# A nanobody against a YraN family protein

The starting design was a 119-residue nanobody that sat across a helix of its target, a YraN family protein from Levyella. The structures and all effects on binding are a model's predictions, presumably sensible but never measured.

Target sequence: MSTTLQGRNAEQAVAALYQEHGYQILEHNFRSRHGEIDIIAARGQTLHFIEVKARTNKRYAYPQEAVCAWKRRRLSLTALYYLVRHPYLPYAVYLFDVAEVYLQQRRIRVLQNAFPMESSRWMS

Starting nanobody: QVQLVESGGGLVQAGGSLRLSCAASGITKRIFAMGWYRQAPGKERELVAGIVSAFTFTYYADSVKGRFTISRDNAKNTVYLQMNSLKPEDTAVYYCAAEFVDDDDLLYWGQGTQVTVSS

Structure prediction before any mutation:
């Protein structure tokens, strides 16, 4: 069983879950020179940048343990690149979500607003 | 044609400070980010710090966090790198770089400025 196929299936399952809850999927695997974002979705005034993690067991982690600081920085830069490339988007709120897919249990756990945009404390 | 002009390099003793400046001119495209890279002899060019133009968002290599601070003048397309607590390992040619929106994976480079930290 290929982990690459499991990863792609996990991303598709998360996208379907978001669509079932009224989200519009705007992007799959959006890339910049800084990194990539697995799914970008929106509902109402809120834009979500979604990291998908496939898991094979029941290990639970706090949000910061699930996405390390180095990865959060890369996601932040890629999200900002998306926003600059789409300056007319009507969304007022930008959130980073983590979706954990438990392959054996066929369950998805979503933690919306799992972490803030990295380095925001440096704003003047 | 885009030009990036660095200044502020030089020789400094370990523990000292330097401030680098980079002025961008000839800008015809929208800048996403500006930043600093460095290259020591025999090593690959590596990121030091960057700042996103549309937001006050900064990012740093782990090796310089807490010692270096990037900032910019929003009106002038100029970025600064304040380098404190300098170490001999910081010795390198420092290059200003600019990343433009919609210019896939392309960075524009300055000519570089030498920073030498003596022990």
């Amino acid at each position: 069983m290929s982990t690459t196929l499991q990863g792609r299936n996990a991303e598709q399952a998360v996208a379907a879950l978001y669509q079932e809850h009224g989200y519009q999927i705007l992007e799959h695997n959006f890339r910049s020179r800084h990194g990539e974002i697995d799914i970008i979705a929106a509902r109402g005034q809120t834009l979500h940048f979604i990291e998908v993690k496939a898991r094979t067991n029941k290990r639970y982690a706090y949000p910061q343990e699930a996405v390390c600081a180095w990865k959060r920085r890369r996601l932040s830069l890629t999200a900002l690149y998306y926003l600059v490339r789409h300056p007319y988007l009507p969304y007022a709120v930008y959130l980073f979500d983590v979706a954990e897919v438990y392959l054996q249990q066929r369950r998805i756990r979503v933690l919306q607003n799992a972490f803030p945009m990295e380095s925001s404390r440096w704003m003047s | 044609q885009v030009q990036l002009v660095e200044s502020g390099g030089g020789l400094v003793q370990a523990g000292g400070s330097l401030r680098l400046s980079c002025a961008a001119s000839g800008i015809t495209k929208r800048i996403f980010a500006m930043g600093w890279y460095r290259q020591a002899p025999g090593k690959e060019r590596e990121l030091v710090a960057g700042i996103v133009s549309a937001f006050t968002f900064t990012y740093y290599a782990d090796s310089v966090k807490g010692r270096f601070t990037i900032s910019r003048d929003n009106a002038k397309n100029t970025v600064y790198l304040q380098m404190n607590s300098l170490k001999p390992e910081d010795t390198a040619v420092y290059y200003c770089a600019a990343e433009f929106v919609d210019d896939d994976d392309l960075l524009y480079w300055g000519q570089g400025t030498q920073v030498t930290v003596s022990s």

Both chains are numbered sequentially, with no antibody scheme. The binder's Phe32 in CDR1, Phe55 and Phe57 in CDR2, and Val101 in CDR3 covered a hydrophobic helix face formed by target Leu77, Leu80, Tyr81, Leu83 and Val84. Target Arg73 and Arg85 flanked this patch, and CDR3 also reached a target loop bearing Arg33 and His34. Each step mutated the baseline, meaning the best design so far.

## Aromatic residues on the helix face

Step 1 put serine in place of Phe55 and glycine in place of Glu99, and the calculation strongly disfavored it. Phe55 had rested on target Leu80 and Leu83, while Glu99 in CDR3 had touched target Arg33 and hydrogen-bonded to His34. No reliable pose emerged, plausibly because both the helix and the loop lost a partner.

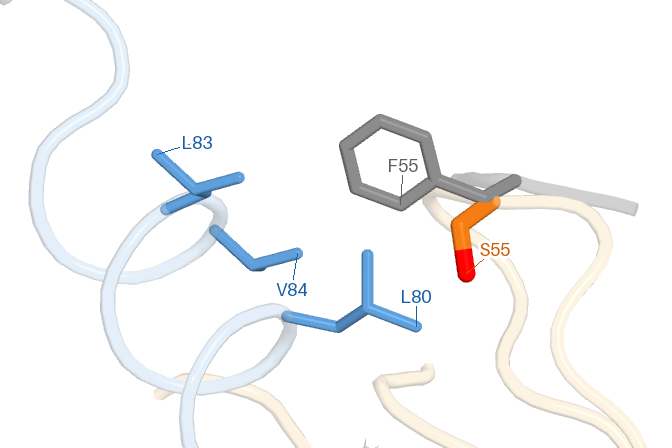
Serine (orange) in place of Phe55 (gray), overlaid on the earlier pose, with target Leu80, Leu83 and Val84 (blue). These views use one predicted model apiece and draw its polar contacts as dashes; the text goes by what most predictions agree on, which may be fewer bonds.

Step 2, tryptophan in place of Phe32 and alanine in place of Asp105, was also heavily disfavored. Phe32 had lain against target Leu80, Tyr81 and Val84, whereas Asp105 in CDR3 only grazed target Arg33. The variant's placement was uncertain, but the larger indole ring may have fitted poorly.

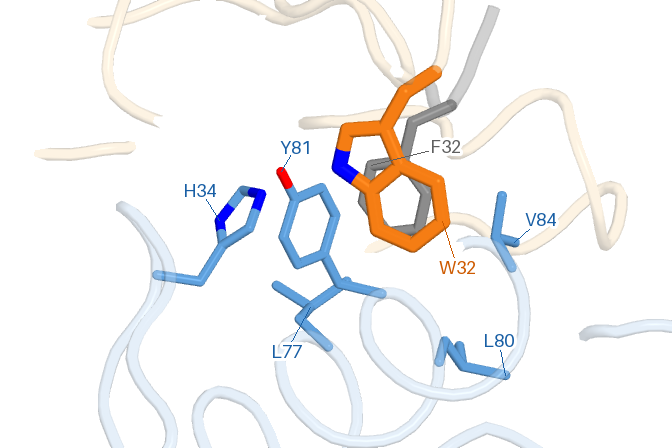
Tryptophan in place of Phe32, near target Leu80, Tyr81 and Val84.

With methionine in place of Phe32 and valine in place of Phe55, step 3 was disfavored by a wide margin. Both rings had bordered target Leu80, and no convincing complex formed without them. Since the replacements were also hydrophobic, shape and size probably mattered too.

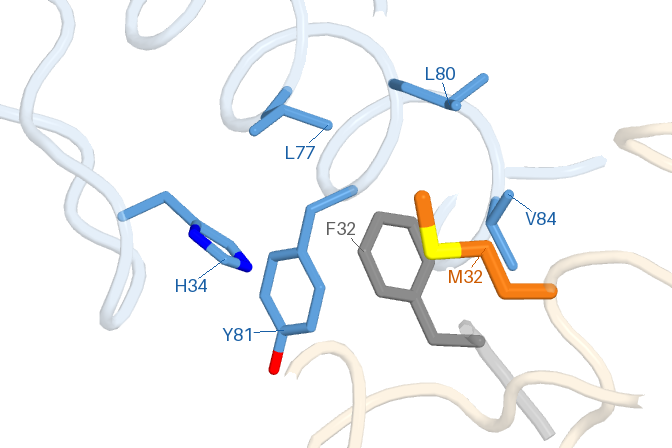
Methionine in place of Phe32, beside target Leu80, Tyr81 and Val84.

Step 4 brought glutamate in place of Phe55 and valine in place of Tyr59, a pair the calculation sharply disfavored. Tyr59 in CDR2 had leaned on target Arg73 and Leu77. The pose was unresolved; valine may have been too short, and a carboxylate would be costly to bury against the leucines that Phe55 had covered.

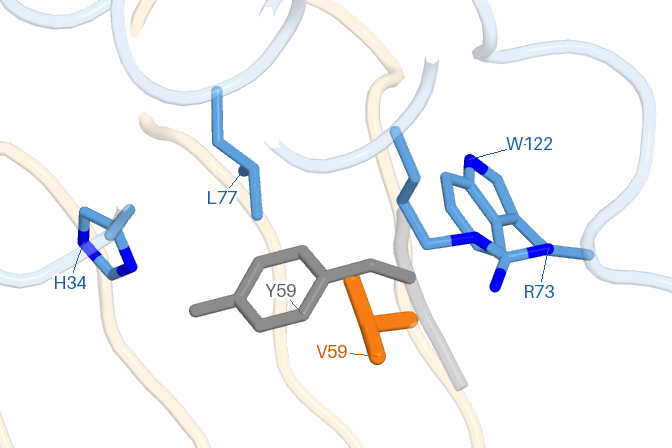
Valine in place of Tyr59, with target Arg73 and Leu77.

Step 5 brought tyrosine in place of Phe57 and isoleucine in place of Val101, and the calculation favored it, making it the baseline. Tyr57 kept the contacts with target Ser76, Leu77 and Leu80 and traded Glu118 and Ser119 for Met117. Ile101, larger by one carbon, retained target Val84 and Arg85 and added Tyr81. The binder's Glu99 and Asp105 also settled against target His34 and Arg33, respectively. Both mutations seemed to build on existing packing, though neither was tested alone.

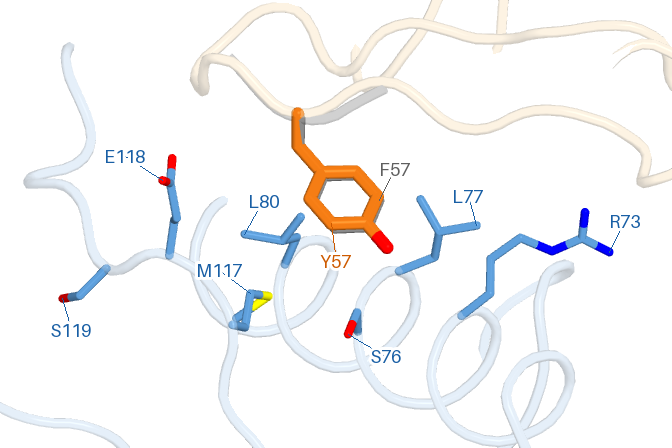
Tyrosine in place of Phe57, among target Ser76, Leu77, Leu80 and Met117.

Isoleucine in place of Phe55 and glutamine in place of Tyr57 left step 6 strongly disfavored. Ile55 held target Leu80 but lost Leu83 and Val84, and Gln57 hardly reached the surface. The binder shifted, picking up target Arg121 and Trp122 while its Tyr59 left target Leu77. The new contacts apparently could not replace the rings' coverage of the helix.

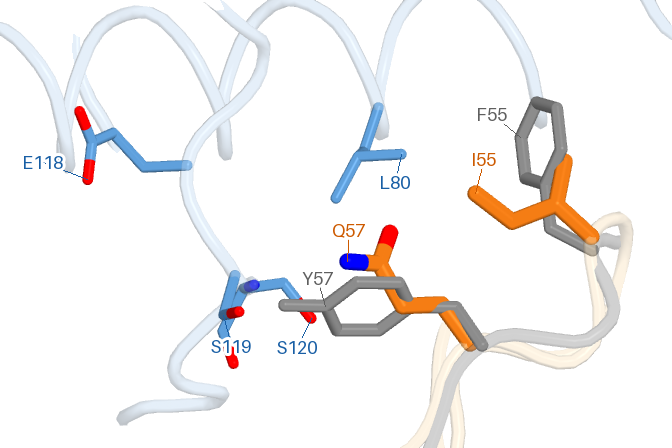
Isoleucine in place of Phe55 and glutamine in place of Tyr57, near target Leu80, Glu118 and Ser119, with the old binder overlaid on the new pose.

In step 7, aspartate in place of Phe32 and serine in place of Phe100 were greatly disfavored. Phe100 in CDR3 had only brushed target Tyr81. No dependable pose was found, and the likelier cause was a charge replacing Phe32 against the hydrophobic patch.

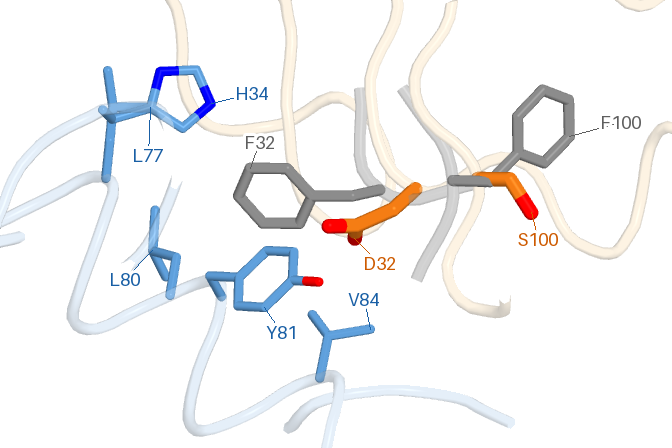
Aspartate in place of Phe32 and serine in place of Phe100, overlaid on the earlier pose by target Leu80, Tyr81 and Val84.

## The Arg33 loop and the ends of the helix

Step 8 combined asparagine in place of Glu99 with glutamine in place of Ile101, and the calculation heavily disfavored it. Glu99 had hydrogen-bonded to target His34, and Ile101 had nestled against target Tyr81, Val84 and Arg85. The variant had no clear placement. Asparagine may have lacked the reach or charge for the loop, while glutamine brought a polar amide to a largely nonpolar contact.

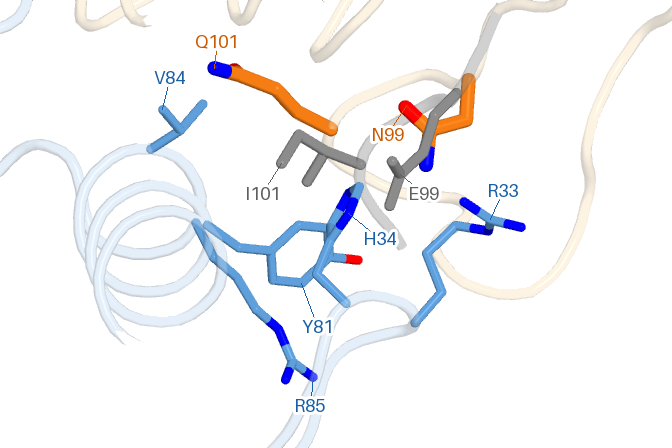
Asparagine in place of Glu99 and glutamine in place of Ile101, overlaid on the earlier pose by target Arg33, His34, Tyr81 and Val84.

Serine in place of Arg30 and glycine in place of Asp105, in step 9, were strongly disfavored. The old residues had both hydrogen-bonded to the target backbone, Arg30 of CDR1 at Val84 and Asp105 at Arg33. Shortening them may have loosened the edges of the interface, but the pose was too uncertain to show which loss mattered.

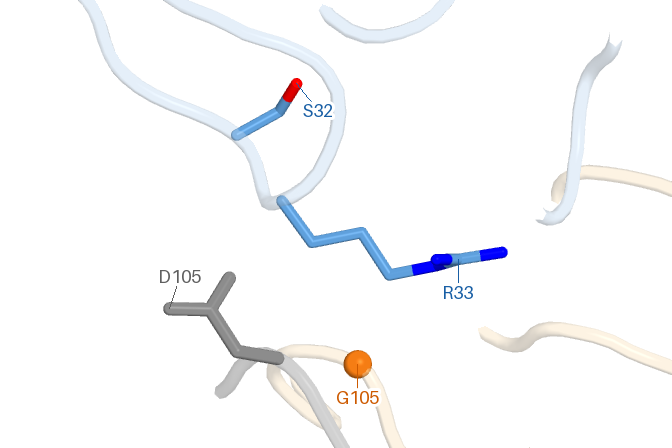
Glycine in place of Asp105, beside target Ser32 and Arg33.

Step 10 put lysine in place of Arg30 and isoleucine in place of Phe32, and was sharply disfavored. Charge and hydrophobicity were preserved, yet no trustworthy pose resulted. Lysine may not have reproduced arginine's hydrogen bond to target Val84, and branched isoleucine may have matched the helix less well than a flat ring.

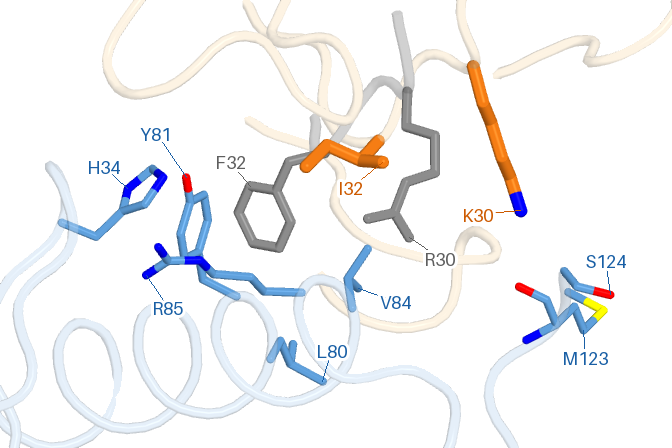
Lysine in place of Arg30 and isoleucine in place of Phe32, overlaid on the earlier pose by target Leu80, Tyr81 and Val84.

Step 11 used asparagine in place of Tyr59 and leucine in place of Asp102, which the calculation disfavored, though less severely. Asn59 hydrogen-bonded to target Arg73 but gave up the ring's packing there and on Leu77. Leu102 in CDR3 kept its backbone hydrogen bond to target Tyr81 but exchanged a salt bridge with Arg85 for simple packing. Either loss could have outweighed the gains, which included a salt bridge from Glu99 to target Arg33.

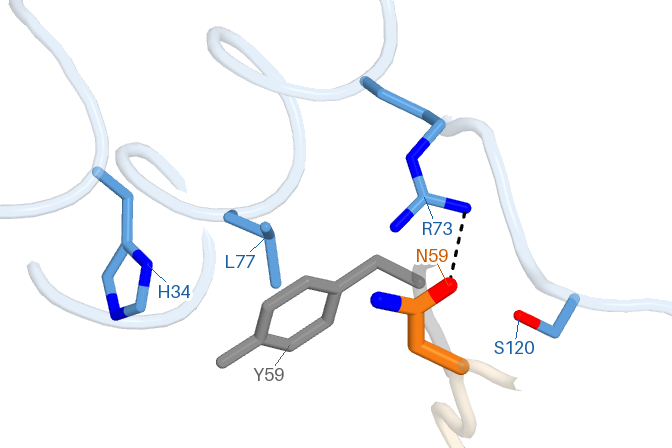
Asparagine in place of Tyr59, near target Arg73 and Leu77.

## CDR2 and the rim of the interface

Tryptophan in place of both Tyr57 and Ile101 made step 12 heavily disfavored. The old side chains had fitted around target Leu77 and Val84, respectively, and the variant could not be placed with confidence. One or both sites probably lacked room for an indole.

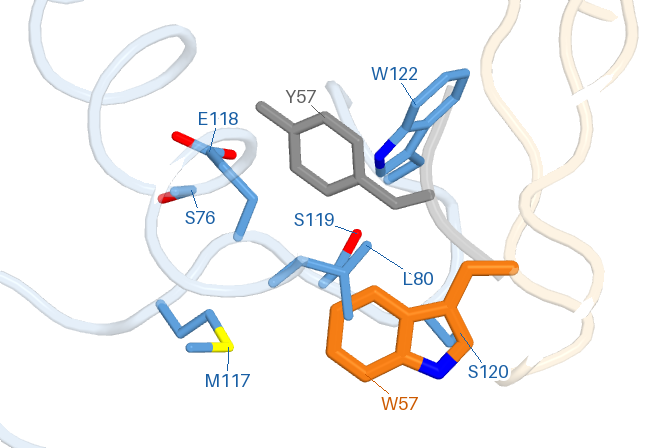
Tryptophan in place of Tyr57, with target Ser76, Leu80 and Met117.

Step 13, lysine in place of Ala54 and glycine in place of Thr56, was favored by the calculation and became the baseline. In CDR2, Lys54 lay against target Val84, which alanine had scarcely reached, while Phe55 lost that contact. Neither residue at position 56 touched the target consistently. Lysine's methylene groups may have added packing, or glycine may have eased the turn of the loop.

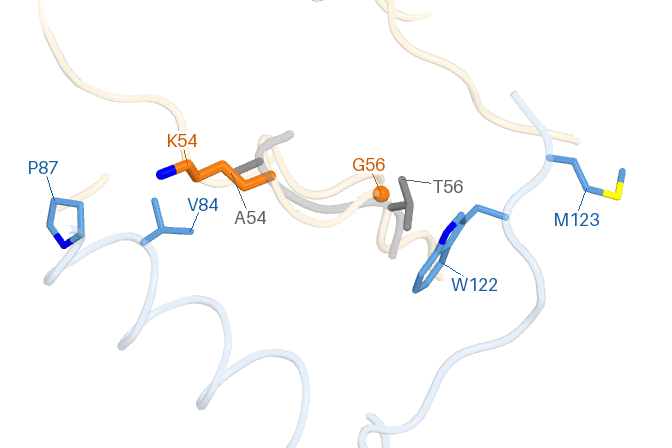
Lysine in place of Ala54 and glycine in place of Thr56, with target Val84, Pro87, Trp122 and Met123.

Glutamate in place of Tyr57 and glycine in place of Phe100 came in step 14, which was greatly disfavored. In this baseline, Tyr57 spanned the helix and target Met117 to Ser119, hydrogen-bonding to the Glu118 backbone. No credible pose remained. Glutamate probably suited the nearby leucines poorly, and glycine may have made CDR3 too flexible.

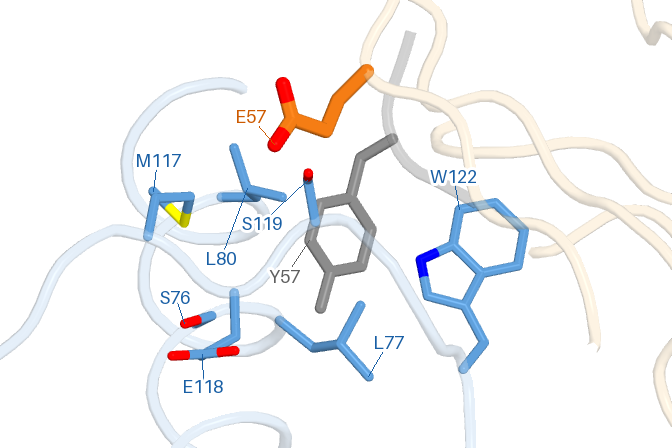
Glutamate in place of Tyr57, among target Leu77, Leu80, Met117 and Glu118.

Step 15 paired serine in place of Arg30 with leucine in place of Phe100, and the calculation disfavored it. Ser30 lost the hydrogen bond to target Val84, while Leu100, like phenylalanine, only skimmed target Tyr81. The binder moved, and despite new contacts elsewhere, its Tyr57 lost target Ser76, Leu77 and the bond to Glu118. This suggested that Arg30 helped to hold the pose.

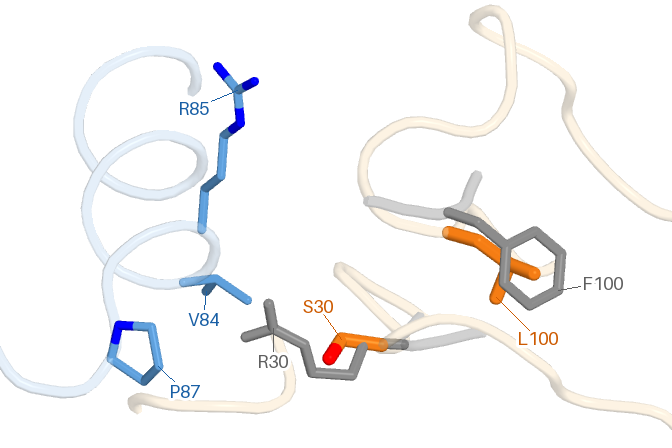
Serine in place of Arg30 and leucine in place of Phe100, with target Val84, Arg85 and Pro87.

With tyrosine in place of Phe32 and threonine in place of Tyr57, step 16 was strongly disfavored. Both old rings had contacted target Leu77 and Leu80, and the new pose was indeterminate. A hydroxyl at position 32 may have been hard to bury, and threonine was probably too small to span the tyrosine's site.

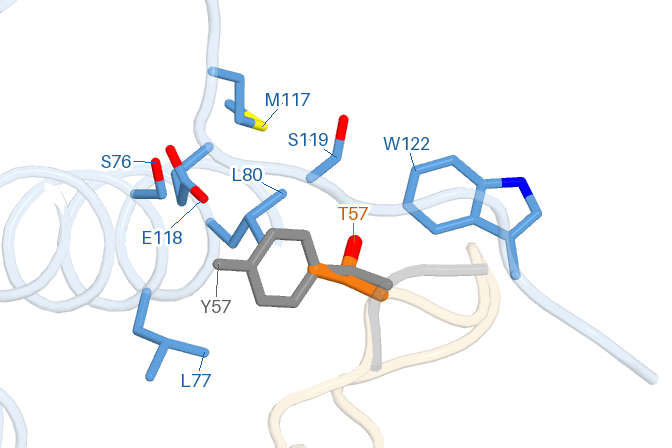
Threonine in place of Tyr57, overlaid on the earlier pose by target Ser76, Leu77, Leu80 and Met117.

Step 17 put isoleucine in place of Ser53 and glycine in place of Asp105; the calculation favored it, and both were kept. Ser53 in CDR2 had grazed target Val84, but Ile53 made no lasting contact. Gly105 gave up aspartate's packing on target Arg33 and hydrogen-bonded to it through its own backbone. Elsewhere, Arg30 gained packing on target Val84 and Pro87, and Phe55 regained target Val84. The mutated residues' own contacts did not explain the improvement. Gly105 was tolerated here, however, which pointed to Ser30 as the likelier problem in step 9.

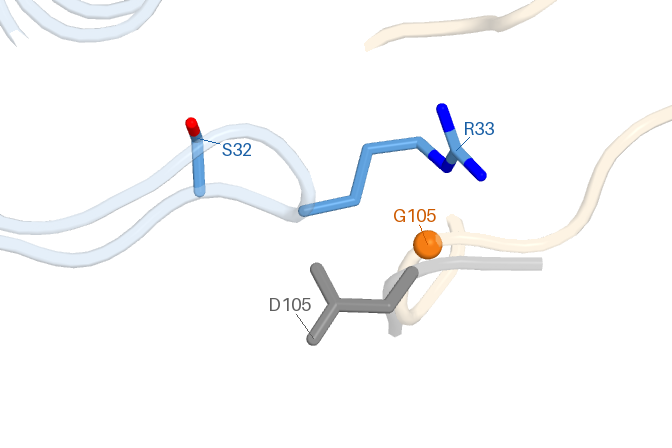
Glycine in place of Asp105, next to target Ser32 and Arg33.

## The interface as a whole

The design from step 17 was the best overall, and the calculation strongly favored it over the start. It carried Ile53, Lys54, Gly56, Tyr57, Ile101 and Gly105, and its interface was predicted with confidence.

Final nanobody: QVQLVESGGGLVQAGGSLRLSCAASGITKRIFAMGWYRQAPGKERELVAGIVIKFGYTYYADSVKGRFTISRDNAKNTVYLQMNSLKPEDTAVYYCAAEFIDDDGLLYWGQGTQVTVSS

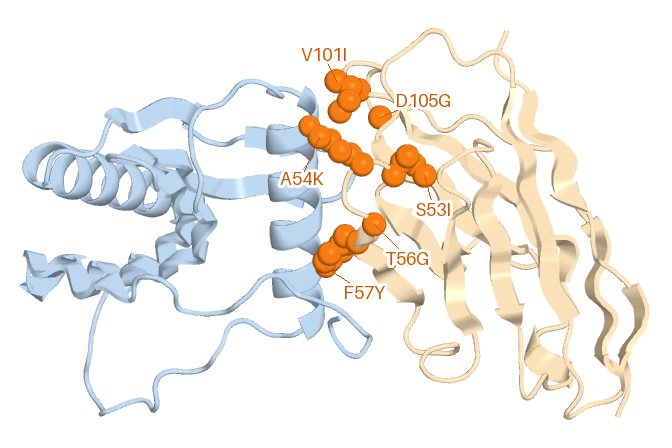
The final complex, with the target pale blue, the binder pale orange and the side chains that differ from the start as orange spheres.

The predictions favored a binder that covered the target helix with aromatic rings: phenylalanine at positions 32 and 55 around target Leu80 and Val84, tyrosine at 57 between the helix and the Met117 loop, and tyrosine at 59 over target Arg73 and Leu77. A medium-sized hydrophobic residue such as isoleucine suited position 101. Around this core, they favored keeping Arg30 for the target backbone at Val84, Glu99 for target His34 and Asp102 for target Arg85. Binder positions 53, 54, 56 and 105 had room for change.

Because the mutations came in pairs, each preference remained an inference. On that evidence, the changes to avoid were replacing the central rings with small, aliphatic or charged side chains, crowding the helix with tryptophan, and shortening the polar side chains at positions 30 and 99.